The site on this thioredoxin-like [2Fe-2S] ferredoxin from the Bacteroidota/Chlorobiota group posed a mixed chemical problem. A binder had to cover nonpolar side chains on a set of strands while accommodating the amides, charges and exposed backbone of the adjoining loops. All structures and binding outcomes here were computed, with no experimental measurement behind them.

Target sequence: MSKKYELPSQVVCMCMGSKCRKYNKDYYKDLKDALKKSHLHHQVEILKTDCTGRCKFAPVVCFQPQNRWLIDFSEKEWQKNIQDLFEIKL

Starting 71-residue minibinder: SNFFEYDENFLEMLKFMLKRTEDEELKKKLREMIELVEQGKYEEADKVAYEMAVNPHLFPMFLMMQKYYRQ

Structure prediction before any mutation:
Amino acid sequence: MSKKYELPSQVVCMCMGSKCRKYNKDYYKDLKDALKKSHLHHQVEILKTDCTGRCKFAPVVCFQPQNRWLIDFSEKEWQKNIQDLFEIKL
Amino acid sequence: SNFFEYDENFLEMLKFMLKRTEDEELKKKLREMIELVEQGKYEEADKVAYEMAVNPHLFPMFLMMQKYYRQ
């Protein structure tokens, strides 16, 4: 019973706590749609998380397996990071 | 029982993540877990996993491991 070794190559952990969700609900939708259009949605997964204790820095996302954190970021910073990591446009 | 089934597939997952992470604190925890699992010290490996679970900086990696491996 060991199927979980088939990890996605990338996971985007998106905080959906009340402060983060104000921003991340739209960012999630945009990323999900862009990944699908680019045929990356099987290689890159989005993991929605509860509050991580960092919501005072909202919005918060984390890229794995790098463990690269993006906090208190603008839409422009969000788009730049996604372009840099996945070579897609939001 | 343990947080994970510490088998060969789990060990391969740890080594894969160690090779790809850019975070030195996470590298340290992954190396510790790999060494303990290789020695069959599963209770001690659980302790390292718990330390990741309670550390906000490392928690997303623990959550990913839980979701994609042990569930």
């Amino acid at each position: 019973m060991s199927k979980k070794y088939e990890l996605p190559s990338q996971v985007v952990c998106m905080c959906m706590g009340s402060k983060c969700r104000k921003y991340n609900k739209d960012y999630y939708k945009d990323l999900k749609d862009a990944l699908k259009k680019s045929h990356l949605h099987h290689q890159v997964e989005i993991l929605k998380t509860d509050c991580t204790g960092r919501c005072k820095f909202a919005p918060v996302v984390c890229f794995q397996p790098q463990n690269r954190w993006l906090i208190d970021f603008s839409e422009k910073e969000w788009q730049k990071n996604i372009q840099d990591l996945f070579e897609i446009k939001l | 029982s343990n947080f994970f089934e510490y088998d060969e597939n789990f060990l391969e997952m740890l080594k894969f993540m160690l090779k790809r992470t850019e975070d030195e604190e996470l590298k340290k925890k992954l190396r510790e877990m790999i060494e303990l699992v290789e020695q069959g010290k599963y209770e001690e490996a659980d302790k390292v996993a718990y330390e990741m679970a309670v550390n906000p900086h490392l928690f997303p990696m623990f959550l990913m491991m839980q979701k994609y491996y042990r569930q």

Helix 4 of the binder lay across the target's strands, while helix 1 met target Y5, L7 and P65. Binder residues 21–23 ran alongside target P65–R68. Each step mutated the reference, meaning the best design up to that point.

## Step 1: Y68R

For Y68R, the predicted call was weaker binding. In helix 4, the tyrosine had packed against target L7, P8, V11 and E45 and hydrogen-bonded to E45. The variant could not be docked with confidence. Arginine could in principle pair with E45, but probably made a poor substitute for a ring on this largely nonpolar patch.

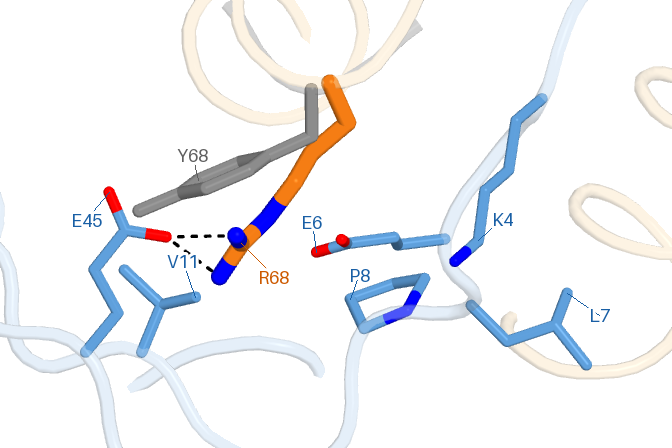
Y68R near target L7, P8, V11 and E45, with the old side chain gray, the new one orange and target residues blue. Dashes in these pictures mark polar contacts in a single prediction; the text follows the consensus of the predictions, so the two can differ.

## Step 2: E22I+L26V+L58K

Predicted binding after E22I+L26V+L58K was much weaker. Binder E22 had formed a salt bridge with target R68 and a backbone hydrogen bond with Q66. L26, in helix 2, had rested on target N67, which L58 only grazed. No reliable pose emerged. Isoleucine cannot form the salt bridge, although that loss was not tested alone.

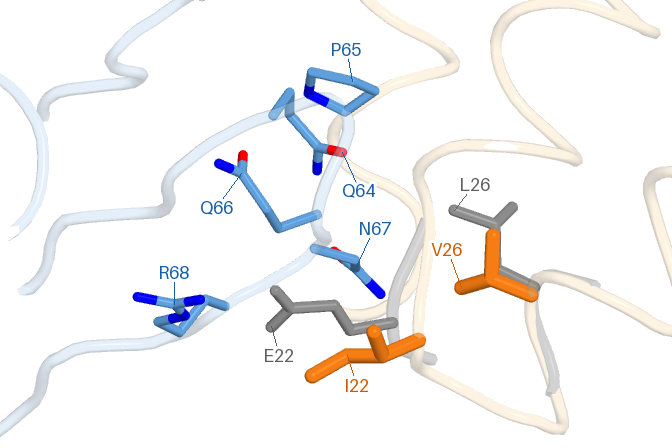
E22I and L26V near target Q66, N67 and R68, overlaid on the earlier pose.

## Step 3: R20M+Y68Q

The mutations modeled here were R20M+Y68Q, and they appeared to impair binding severely. R20, in helix 1, had leaned on target P65, and the variant's placement was uncertain. Glutamine, like arginine before it, removed the ring at binder position 68, but R20M may have shared the cost.

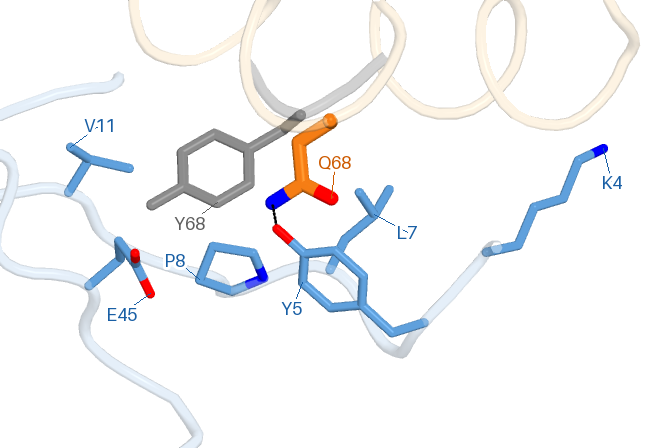
Y68Q near target L7, P8, V11 and E45.

## Step 4: N9K+F59K

Carrying N9K+F59K, the binder was predicted to interact far more strongly than the reference, and it became the new reference. Position 9, in helix 1, gave up a faint touch on target S2 and Y5. Position 59, in helix 4, had no persistent contact before or after. Binder E12 also left target Y5, and Y68 left L7. These contacts did not explain the gain.

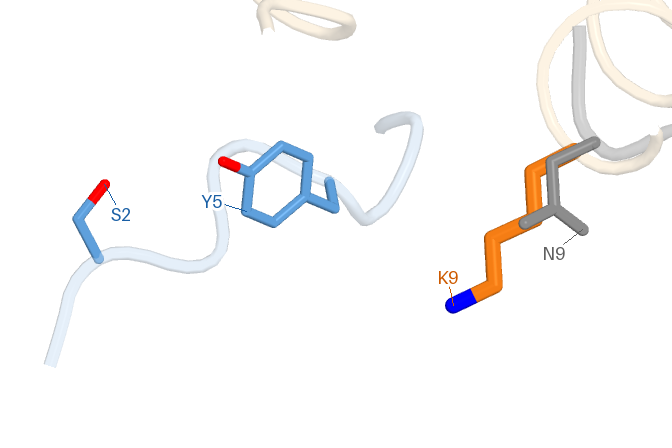
N9K near target S2 and Y5.

## Step 5: D23N+H57Q+P60A

For D23N+H57Q+P60A, the predicted call was much weaker binding, with no dependable pose. The binder's loop residues D23 and H57 had both engaged target N67, and H57 had also hydrogen-bonded to R54. P60, in helix 4, had sat on target C13, C62 and W69. Polar and nonpolar contacts were thus altered together.

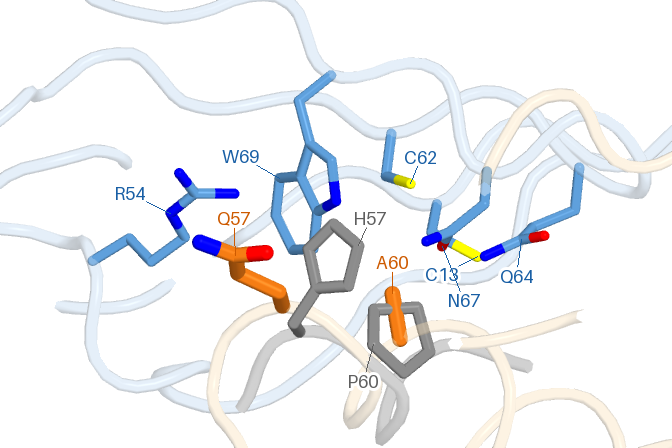
P60A and H57Q near target C13, R54, C62, N67 and W69.

## Step 6: P60A

Predicted binding after P60A alone was weaker. Alanine still reached target C13, C62 and W69, while binder H57 gained a backbone hydrogen bond to W69 and K59 met target T52. Proline's larger, rigid ring presumably fitted this nonpolar spot more closely. The milder loss suggested that P60A explained only part of step 5.

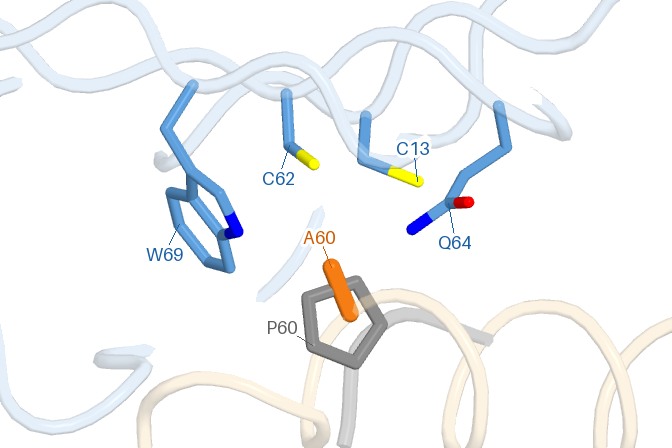
P60A near target C13, C62 and W69.

## Step 7: L26P+M64R+K67H

The model in this case carried L26P+M64R+K67H, which appeared to impair binding greatly and left the pose unresolved. Binder L26 had contacted target N67, while in helix 4, M64 had covered target V11 and Q64, and K67 had lain against L47. Proline could have distorted helix 2, and arginine brought charge to a nonpolar contact, but neither effect was isolated.

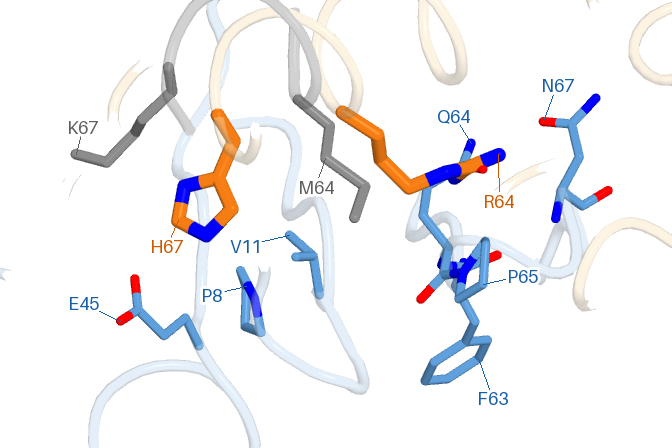
M64R and K67H near target V11, E45 and Q64, overlaid on the earlier pose.

## Step 8: L63R

With L63R, the modeled interaction was far weaker than that of the reference. The helix 4 leucine had packed against target T49, whereas arginine formed a salt bridge with D50. An exposed ion pair competes with water, and this one apparently did not repay the lost packing.

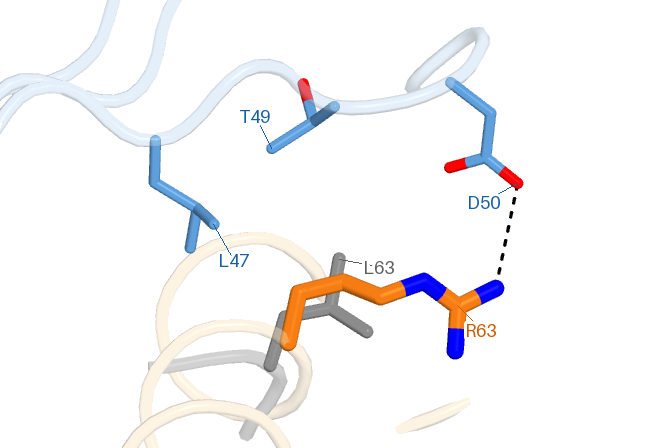
L63R near target L47, T49 and D50.

## Step 9: H57Q+M61F

For H57Q+M61F, the predicted call was essentially no difference, and the reference stayed. Glutamine lost histidine's side-chain hydrogen bonds to target R54 and N67, but made backbone bonds to N67 and W69. In helix 4, phenylalanine kept methionine's contact with target Q64 but not P65, and binder F16 left target L7. The mutations may have been neutral or may have offset each other.

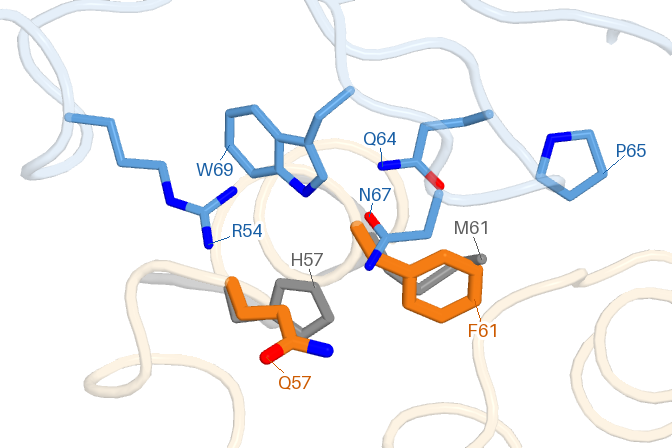
H57Q and M61F near target R54, Q64, P65, N67 and W69.

## Step 10: M13Y+P60K+M64H

Predicted binding after M13Y+P60K+M64H was much weaker, and no trustworthy complex was obtained. Binder M13, in helix 1, had packed against target L7, P60 against the C13 patch, and M64 against V11 and Q64. Each replacement added polarity at a largely nonpolar contact, a plausible collective cause.

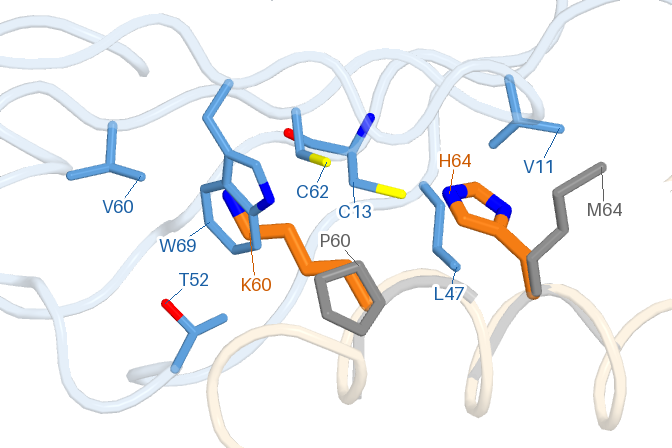
P60K and M64H near target V11, C13, C62 and W69, overlaid on the earlier pose.

## Step 11: N2Y+F16Y+M61F

Modeled next was N2Y+F16Y+M61F, which appeared to enhance binding and became the reference. Binder position 2 stayed clear of the target, and position 16, in helix 1, lost its contact with target L7. F61 covered target Q64 and P65, as methionine had. Its flat ring may have suited that surface, but the gain could not be assigned to one mutation.

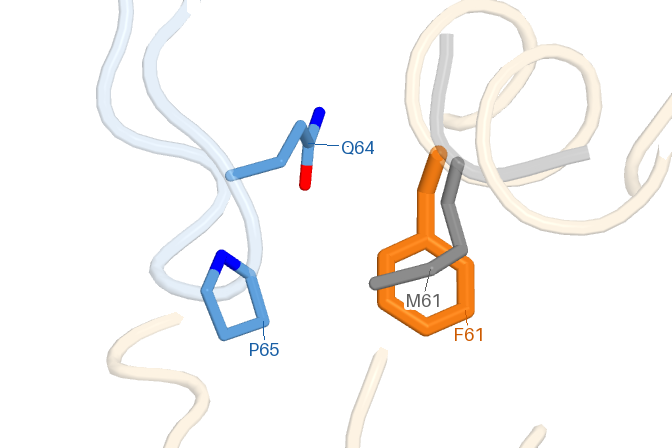
M61F near target Q64 and P65.

## Step 12: L26Y+P56E+P60L

Carrying L26Y+P56E+P60L, the binder was expected to bind far more weakly than the reference. Y26 left target N67 and merely brushed P65, while loop position 56 remained marginal. L60 kept target C62 and W69 but lost C13. Binder M17 lost its packing on target P65 and H57 a hydrogen bond to N67, despite new contacts from D23 and Y68. The bulkier residues may have shifted the fit.

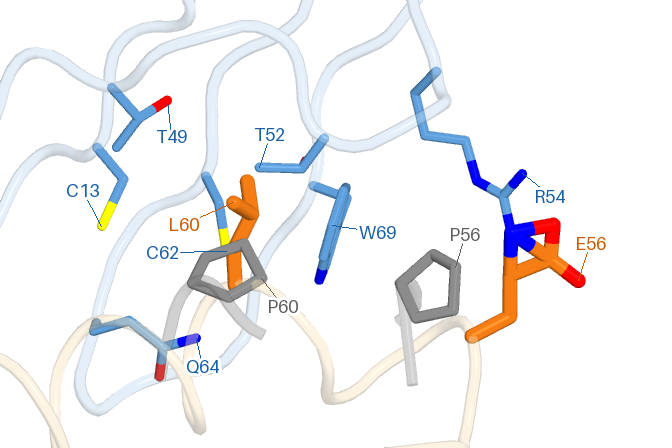
P60L and P56E near target C13, R54, C62 and W69.

## Step 13: R20M+L26H

For R20M+L26H, the predicted call was much weaker binding, without a settled pose. In the reference, binder R20 packed against target P65 and hydrogen-bonded to the S9 backbone, a bond that methionine's side chain cannot donate. Histidine meanwhile replaced the leucine on target N67, so either mutation could have been responsible.

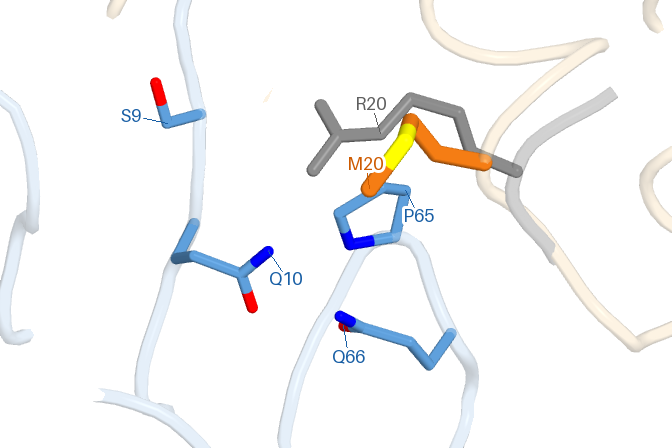
R20M near target S9 and P65.

## Step 14: P60A+F61L+Y69F

Predicted binding after P60A+F61L+Y69F was far weaker. A60 lost target C13 and L61 lost P65, while binder F69, in helix 4, preserved tyrosine's contact with L7. Hydrogen bonds from binder R20, T21 and H57 disappeared, although D23 gained one to target N67. Shrinking neighboring side chains at 60 and 61 probably loosened the center of the interface.

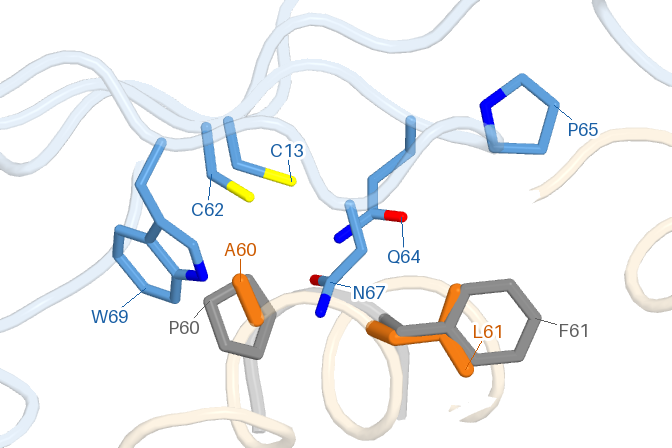
P60A and F61L near target C13, C62, Q64, P65 and W69.

## Step 15: M17Y

The mutation modeled here was M17Y, which appeared to enhance binding and was carried forward. From helix 1, tyrosine packed against target P65, as methionine had. Aromatic rings stack well on proline, which may explain the gain. Binder Y16 also met target L7 and D23 hydrogen-bonded to N67, while R20 lost its bond to the S9 backbone.

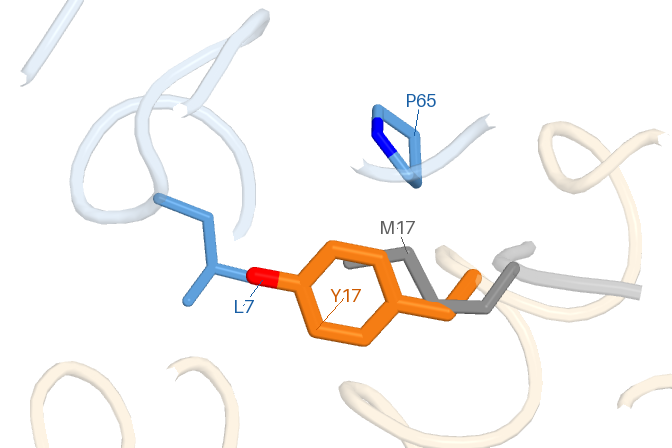
M17Y near target L7 and P65.

## Step 16: F61L

With F61L alone, the predicted interaction was far weaker than that of the reference. Phenylalanine had covered target Q64 and P65, whereas leucine scarcely reached Q64. A regained hydrogen bond from binder Y68 to target E45 did not compensate. Since methionine had also spanned Q64 and P65, the position seemed to need reach as well as hydrophobicity.

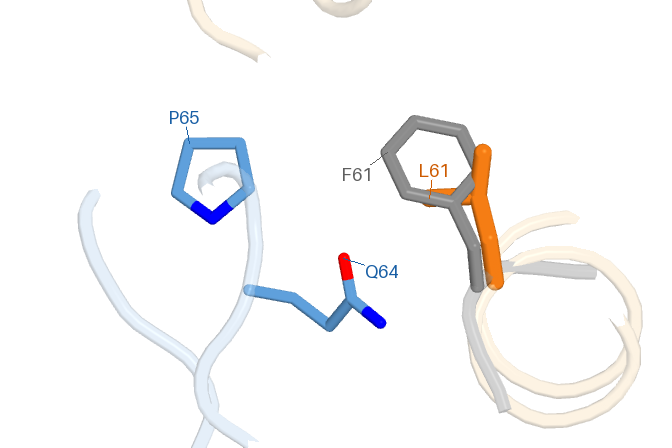
F61L near target Q64 and P65.

## Step 17: D23A

For D23A, the predicted call was no real difference, and the reference was retained. Aspartate had packed against and hydrogen-bonded to target N67, whereas alanine only skimmed Q66 and N67. Binder T21 and H57 lost backbone hydrogen bonds to target Q66 and N67, respectively, but H57 gained contacts with R54 and W69. This polar edge seemed able to rearrange at little cost.

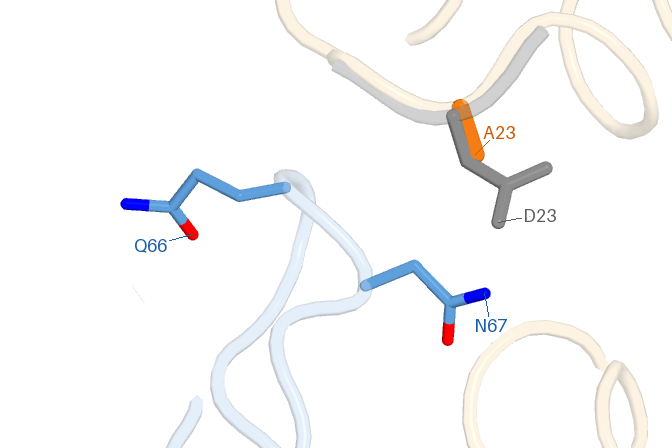
D23A near target Q66 and N67.

## Step 18: E12Q+L26R+F61L

Predicted binding after E12Q+L26R+F61L was much weaker, and the binder could not be placed reliably. Binder E12, in helix 1, had only grazed target K3, while L26 had rested on N67. F61L had been costly alone and may have been sufficient here, leaving the other mutations' effects unknown.

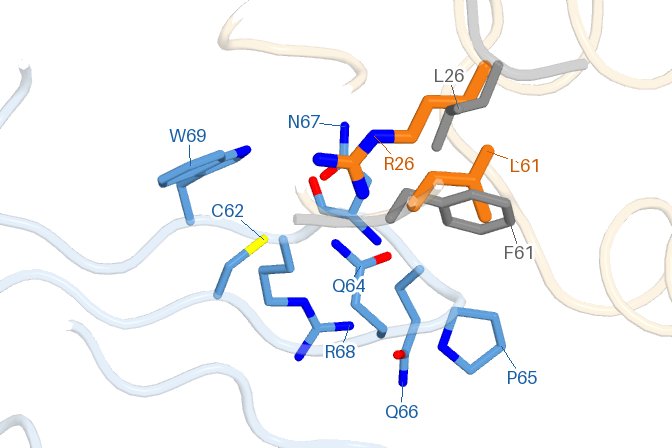
F61L and L26R near target Q64, P65 and N67, overlaid on the earlier pose.

## The resulting design

The best design came from step 15 and carried N2Y+N9K+F16Y+M17Y+F59K+M61F. It had a confidently modeled interface and was predicted to bind far more strongly than the starting design.

Final sequence: SYFFEYDEKFLEMLKYYLKRTEDEELKKKLREMIELVEQGKYEEADKVAYEMAVNPHLKPFFLMMQKYYRQ

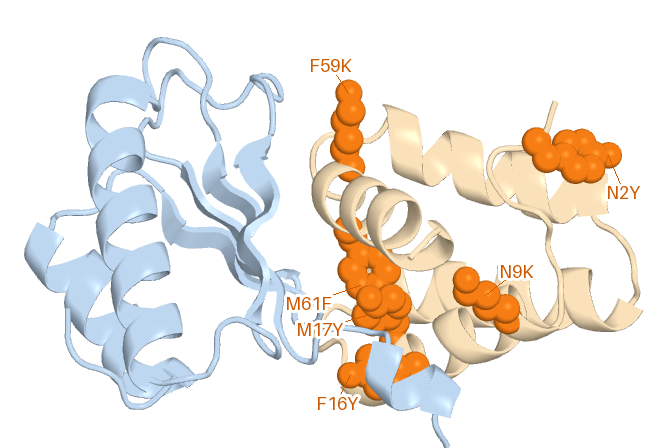
The final complex, with the target pale blue, the binder pale orange and side chains that differ from the start as orange spheres.

## What the predictions favor

The predictions favored close, largely nonpolar packing from binder helix 4: proline at 60 against target C13 and W69, phenylalanine at 61 over Q64 and P65, and tyrosine at 68 on P8, V11 and E45. Leucine was preferred to arginine at 63, although its contact with target T49 was not evident in the final model. In helix 1, tyrosine at 17 was favored against target P65. The lysines at 9 and 59 helped as a pair, for reasons the contacts did not reveal.

Binder M13, R20, E22, L26 and M64 were replaced only in combinations, all unfavorable, so the case for keeping them was less direct. Binder T21, E22 and H57 supplied hydrogen bonds along target P65–N67, and E22 paired with target R68, while D23 was dispensable. The clearest things to avoid were smaller side chains at binder positions 60 and 61, and arginine in place of the packing residues at 63 and 68, even with a target carboxylate nearby.